Designing a minibinder against SulA

The target was the cell division inhibitor SulA from Sinobacterium.

Target sequence: MPLFAALENQETQAGYTECITELAIKGKHCQELLLLPIISHLSSSDDSRWVTWINPPPLNRSKLKEFGLDQRPILIINTKSQAETNALLLRCLNNGRSNTVIANIEDDSALDRRQLCYAANNGNSHCLLVL

Starting binder: MSIEEKIEEILKSKGSFYEKIAKVAKYLLKLAPYVEEEDVYKIENDDDDDDDDDGIITIKILPKNRIDIIIKN

Predicted starting complex, target first:
């Protein structure tokens, strides 16, 4: 049975739950102790592609090394508006150059999660929204 | 094995408290696509730091592949 025929529509219909992970960490300043292991878990496919992180918290290279994230290139992008973040998220997910695209989101009111999931599927990328 | 038993198994493994919480979160994220309503797990911080011993971590699994981790001050 050809692989592509067996998966024709299943990812699209269940796409939100399979291509986007939403993580909210509240009430503590040590978020990287939780975020970094989770990111390491989510970036499990093609190891040659980088992780793109939009608006990360201050990152520490020794912490990245502690959780094994120094073995994959990480592209850090800072934006100046939520609209810019939303557009960049879609572009990075859709273009297929990232294993995982992570965005720290302060205001998700304009975020179109179905569109994000379509972009993630098209680029074979995973989307992690840190709320 | 029940979800609670698996969580307890993870908490007994080696590693710092926050590494264990991340492992619990990773396990629970595998269940999140199938969650129909919020499920809540509370884990006490077994701290050997010098702050107050009253740390509680609440992990909520919500529909739509969402996980909330709430760390009590």
């Amino acid at each position: 049975m050809p692989l592509f025929a067996a998966l024709e529509n299943q990812e699209t219909q269940a796409g939100y739950t399979e291509c986007i992970t939403e993580l909210a960490i509240k009430g503590k300043h040590c978020q990287e102790l939780l975020l970094l292991p989770i990111i390491s878990h989510l970036s499990s496919s093609d190891d040659s592609r980088w992780v793109t992180w939009i608006n990360p918290p201050p990152l520490n290279r020794s912490k990245l090394k502690e959780f094994g994230l120094d073995q994959r290139p990480i592209l850090i992008i800072n934006t100046k508006s939520q609209a810019e973040t939303n557009a960049l998220l879609l572009r990075c997910l859709n273009n297929g150059r990232s294993n995982t695209v992570i965005a720290n989101i302060e205001d998700d009111s304009a975020l179109d999660r179905r569109q994000l999931c379509y972009a993630a599927n098209n680029g074979n990328s995973h989307c992690l929204l840190v709320l | 094995m029940s979800i609670e038993e698996k969580i307890e198994e993870i908490l007994k493994s080696k590693g710092s408290f926050y590494e264990k919480i991340a492992k619990v979160a990773k396990y629970l994220l595998k269940l999140a696509p199938y969650v129909e309503e919020e499920d809540v797990y509370k884990i006490e911080n077994d701290d050997d730091d010098d702050d107050d011993d009253d740390g509680i971590i609440t992990i909520k699994i919500l529909p739509k592949n969402r996980i909330d981790i709430i760390i009590k001050n």

Every structure and effect described here came from computational prediction, and none was confirmed by experiment.

Variant 1. Carrying K26I, the binder formed a predicted interaction stronger than that of the starting design. K26, on the binder's second helix, had rested against target H41. Isoleucine kept that contact and also reached target I38, so a branched hydrocarbon probably suited this partly nonpolar helix face better than a flexible, charged chain. This variant became the incumbent, the design to beat.

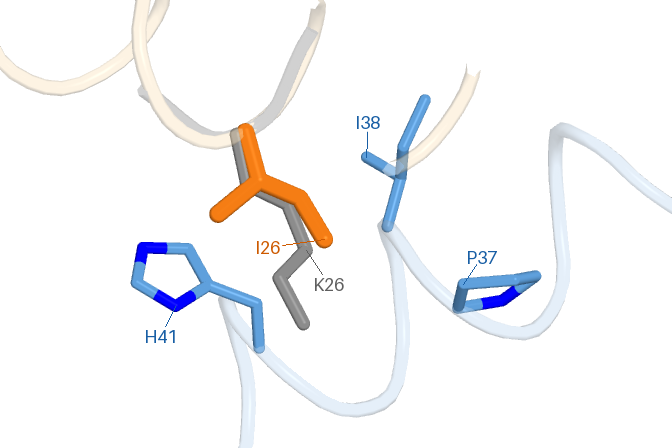
K26I beside target P37, I38 and H41, with the old side chain in gray, the new one in orange and target residues in blue. Dashes in these pictures mark polar contacts in a single prediction; the text goes by what most predictions agree on, which may be fewer bonds.

Variant 2. I70T was tried, and modelled binding held steady. I70, on the binder's third strand, had leaned on target K26, whereas the smaller threonine only grazed it. That packing apparently contributed little, and the incumbent was retained.

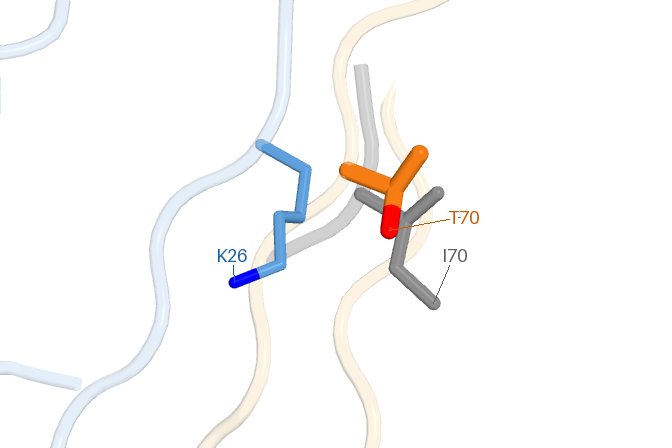
I70T next to target K26.

Variant 3. When P33N was introduced into the second helix, predicted binding was left essentially unchanged. Proline and asparagine both lay against target T17, which suggested that this contact did not depend on the proline ring. The change was not kept.

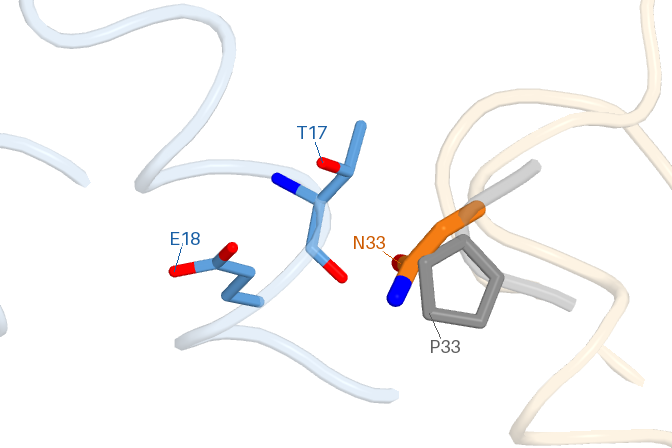
P33N with target T17 and E18.

Variant 4. As a result of R66I, a great deal of predicted affinity was lost. R66, on the third strand, had packed against target E22, but with isoleucine the binder could not be placed reliably, so the new contacts were unknown. A long, positive side chain plausibly suited this acidic neighbor better than a short, nonpolar one. Arginine stayed.

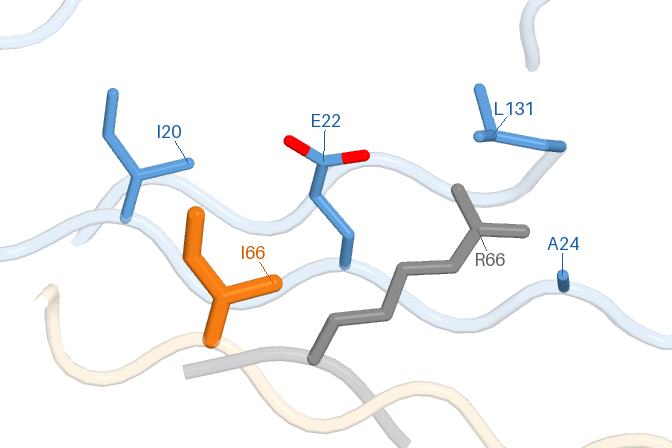
R66I among target I20, E22, A24 and L131.

Variant 5. Y18M was a gain for predicted binding. At this position on the second helix, methionine touched the same target residues as tyrosine had: C30, L33 and L34. Elsewhere, binder L29 came into contact with target I38. A slim, flexible side chain may have settled into the hydrophobic patch more easily than a rigid aromatic ring. The new incumbent carried K26I and Y18M.

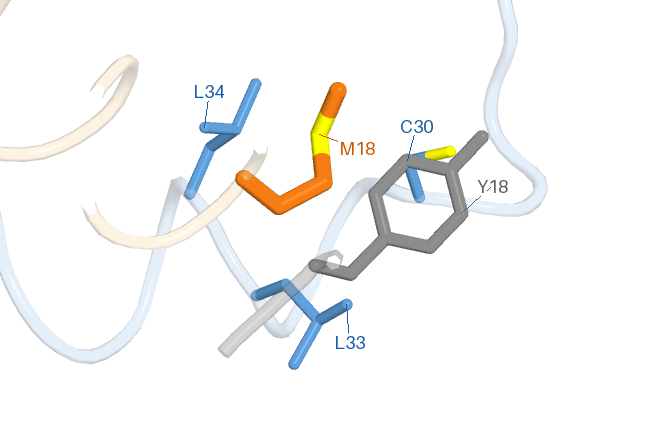
Y18M against target C30, L33 and L34.

Variant 6. I26M yielded a binder predicted to be much looser than the incumbent. In the incumbent, binder I26 lay across target P37, I38 and H41; methionine held the latter two but lost P37. Since both side chains are hydrophobic, shape probably mattered here, although the one missing contact did not obviously account for so large a drop. Isoleucine was retained.

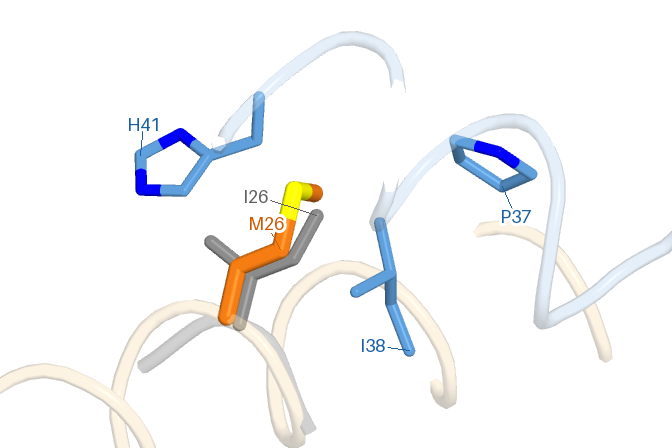
I26M beside target P37, I38 and H41.

Variant 7. Carrying I69K, the binder formed a far weaker predicted interaction. I69, on the third strand, had nestled against target L23 and L34 while its backbone hydrogen-bonded to that of target A24 and K26. The lysine variant had no dependable bound arrangement. Burying a charge between leucines is costly, and that cost may have disrupted the strand pairing as well. The change was discarded.

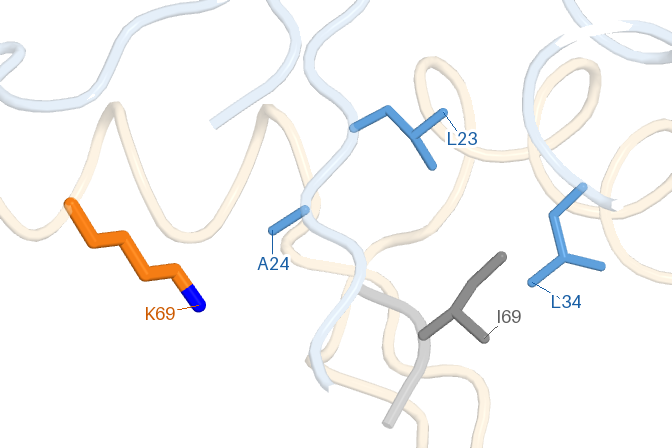
I69K, overlaid on the earlier design's pose, with target L23, A24 and L34.

Variant 8. L31H was tried, and binding dropped in the model. Neither leucine nor histidine made lasting contact with the target from this position on the second helix, but binder L29 lost its contact with target I38. The effect was presumably indirect, perhaps because a more polar residue altered how the helix sat within the binder. Leucine stayed.

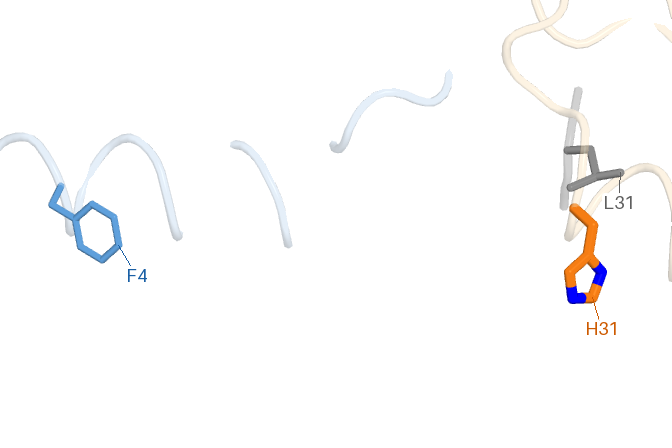
L31H with target F4.

Variant 9. When I26V was introduced, predicted binding was weakened. Like methionine, valine touched target I38 and H41 but no longer met P37. It cost less than methionine had, which suggested that branching near the backbone was useful and that isoleucine's extra carbon helped fill the site. The incumbent stood.

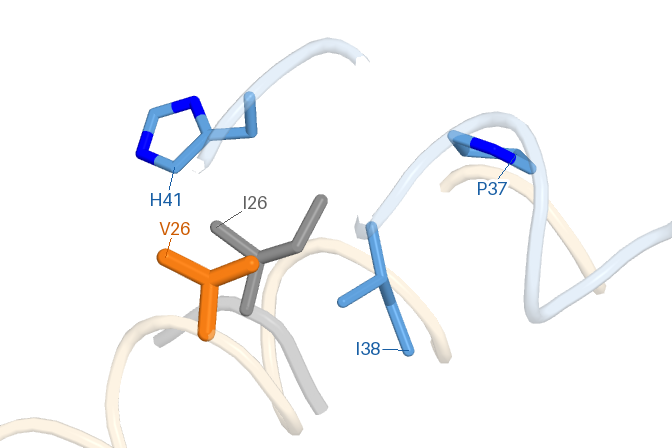
I26V beside target P37, I38 and H41.

Variant 10. As a result of I71Q, predicted affinity was neither gained nor lost. Both residues, on the third strand, made a backbone hydrogen bond with target K26. Glutamine gave up isoleucine's packing against target C30 and formed a hydrogen bond to target H29. The exchange may have balanced out, or the backbone may have done most of the work. The change was not adopted.

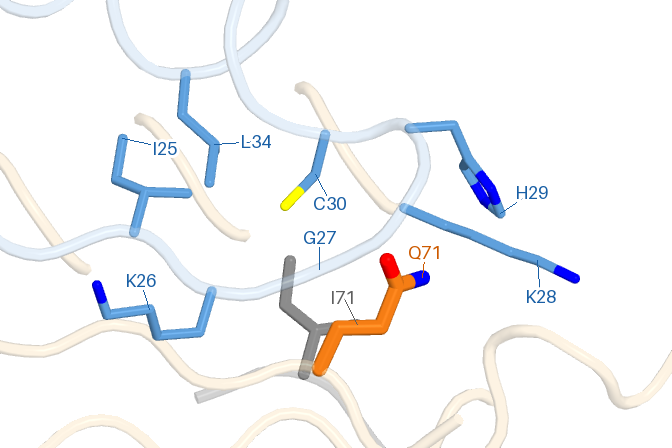
I71Q near target K26, H29, C30 and L34.

Variant 11. G55L was a gain for modelled binding. Neither glycine nor leucine consistently touched the target from this binder loop, so the contacts did not explain the result. Replacing glycine restricts backbone freedom and could have steadied the loop, but that remained conjecture. G55L joined K26I and Y18M in the incumbent.

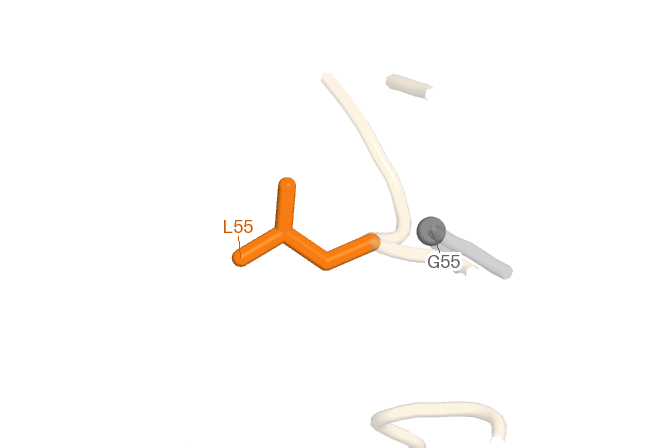
G55L, with no target residue near enough to be drawn.

Variant 12. M18Y, which restored the original residue, yielded a looser binder in the prediction. Once again, both side chains touched target C30, L33 and L34. The preference for methionine thus held with G55L present, and it seemed to reflect how well the side chain fitted among the same neighbors. Methionine was kept.

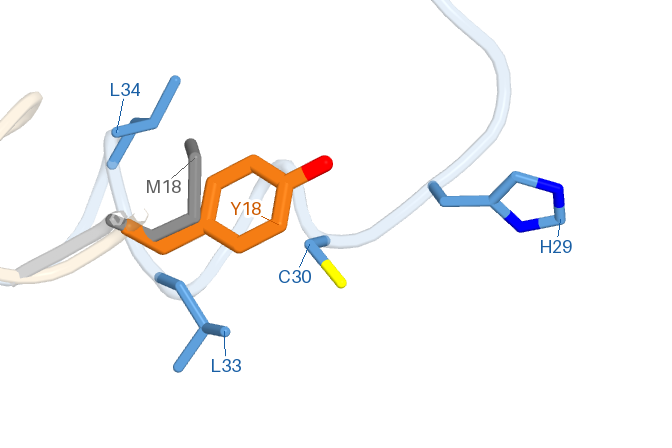
M18Y against target H29, C30, L33 and L34.

Variant 13. Carrying I26H, the binder formed a predicted interaction much weaker than the incumbent's. Histidine retained target H41 but lost both P37 and I38, the nonpolar part of the site. A flat, polar ring was probably a poor match for that surface. Isoleucine stayed, having outperformed lysine, methionine, valine and histidine at this position.

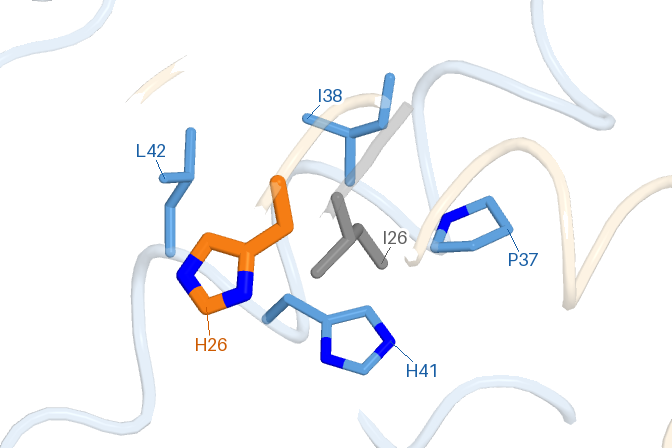
I26H beside target P37, I38, H41 and L42.

Variant 14. D68E was tried, and computed binding stayed about level. D68, on the third strand, had touched target A24; the longer glutamate also reached target K26 and formed a salt bridge with it. In addition, binder L55 met target H29, and binder I71 met target L34. These extra contacts brought no clear benefit, perhaps in part because surface charges are already well satisfied by water. Aspartate was retained.

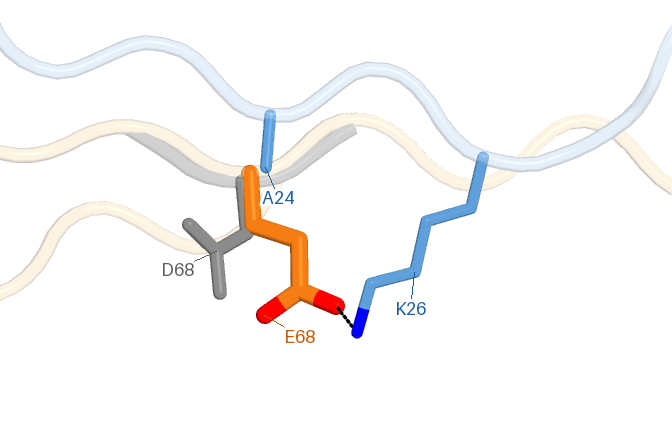
D68E with target A24 and K26.

Variant 15. When I70T was introduced again, now alongside Y18M and G55L, predicted binding was left essentially unchanged. As before, threonine only brushed target K26, where isoleucine had packed, and this time binder I71 gained contact with target L34. The repeat supported the view that position 70 did not need a large hydrophobic side chain. The incumbent stood.

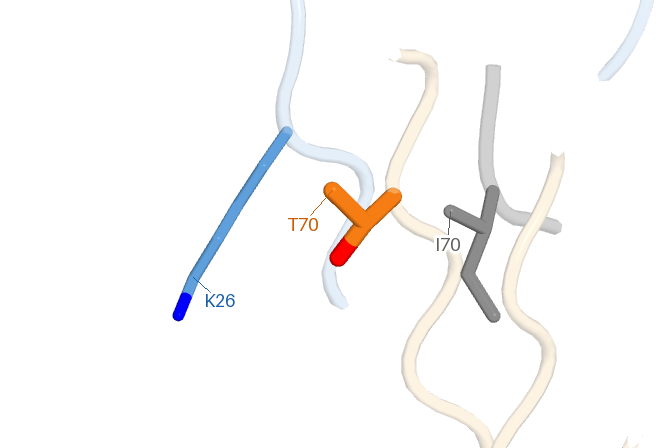
I70T alongside target K26.

Variant 16. As a result of R66N, predicted affinity fell sharply. Asparagine still touched target E22, as arginine had, while binder M18 lost contact with target C30. With both a nonpolar and a neutral polar replacement faring badly, arginine's length, its charge or both were probably important, although no salt bridge was identified. Arginine was kept.

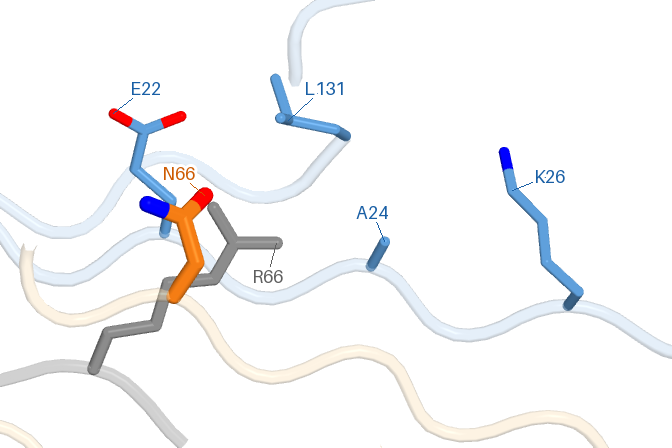
R66N among target E22, A24, K26 and L131.

Variant 17. A22M was a loss for predicted binding. Alanine and methionine both packed against target P37 from the second helix, but with methionine present, binder I26 no longer reached target I38. The larger side chain may have propped the two helices apart, spoiling the fit one turn along. Alanine stayed.

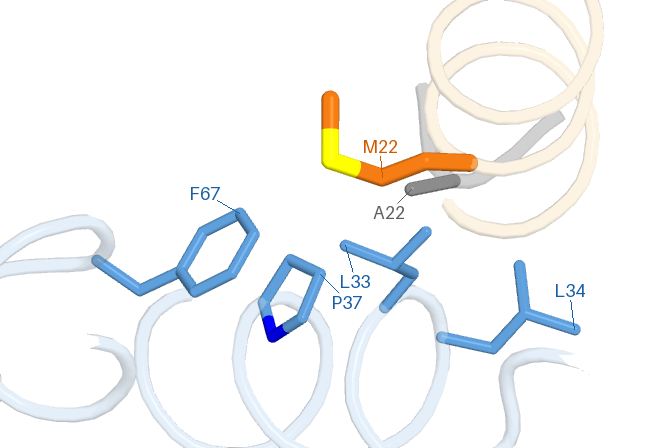
A22M near target L33, L34, P37 and F67.

Variant 18. I67D yielded a binder expected to be far looser. I67, on the third strand, had formed backbone hydrogen bonds with target E22 and A24, whereas the aspartate variant could not be positioned with confidence. Aspartate is poorly suited to strands and would have brought a negative charge near target E22 and the nonpolar L23, any of which might have upset the pairing. The change was discarded.

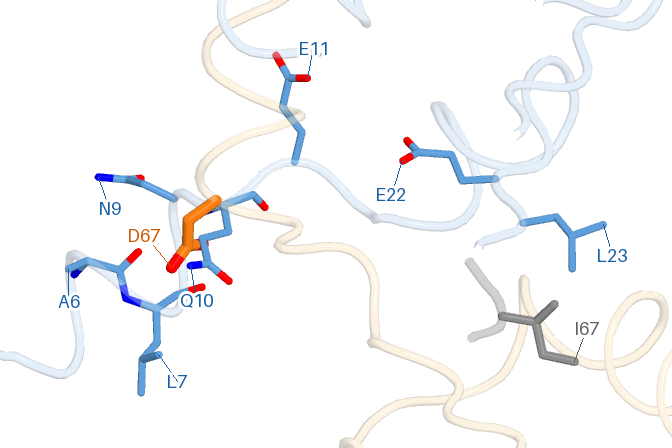
I67D, overlaid on the earlier design's pose, with nearby target residues including E11, E22 and L23.

The best design overall was variant 11, carrying Y18M, K26I and G55L. Its predicted binding was far better than that of the starting design, and its interface was modelled with confidence.

Final binder: MSIEEKIEEILKSKGSFMEKIAKVAIYLLKLAPYVEEEDVYKIENDDDDDDDDDLIITIKILPKNRIDIIIKN

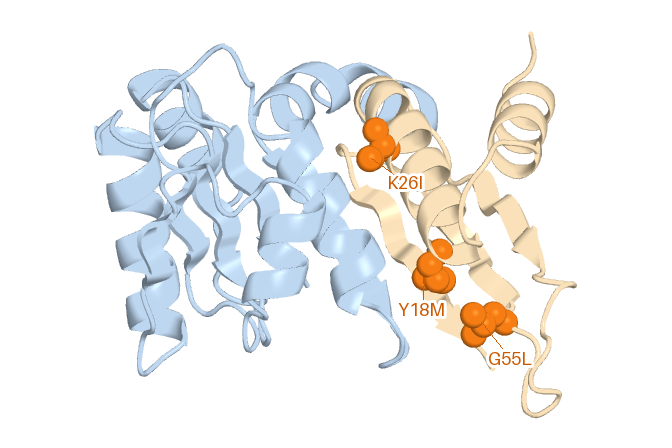
The whole final complex, with the target in pale blue, the binder in pale orange and side chains that differ from the start as orange spheres.

Taken together, the predictions favored a binder that paired a strand with the target's strand from E22 to K26. Binder N65, I67, I69 and I71 supplied the backbone hydrogen bonds, and N65, which was never varied, also bonded to target T17, I20 and T21. The preferred side chains were arginine at binder position 66 beside target E22, and isoleucine at 67 and 69, the latter packed against target L23 and L34. Aspartate at 67, lysine at 69 and either replacement of R66 were very costly. Positions 68, 70 and 71 tolerated the polar changes tried, as did position 33 on the helix, but an added salt bridge or hydrogen bond brought no clear gain.

Against the target helix from L33 to H41, the predictions favored hydrophobic side chains of closely matched size: methionine over tyrosine at binder position 18, a small alanine at 22 against target P37, and isoleucine at 26 spanning target P37, I38 and H41. Binder I21 and L29 added packing against target L34 and I38, respectively. The changes to avoid were extra bulk at 22 and a shorter, unbranched or polar residue at 26. Leucine was also favored at binder positions 31 and 55, although neither held steady contact with the target in the final design.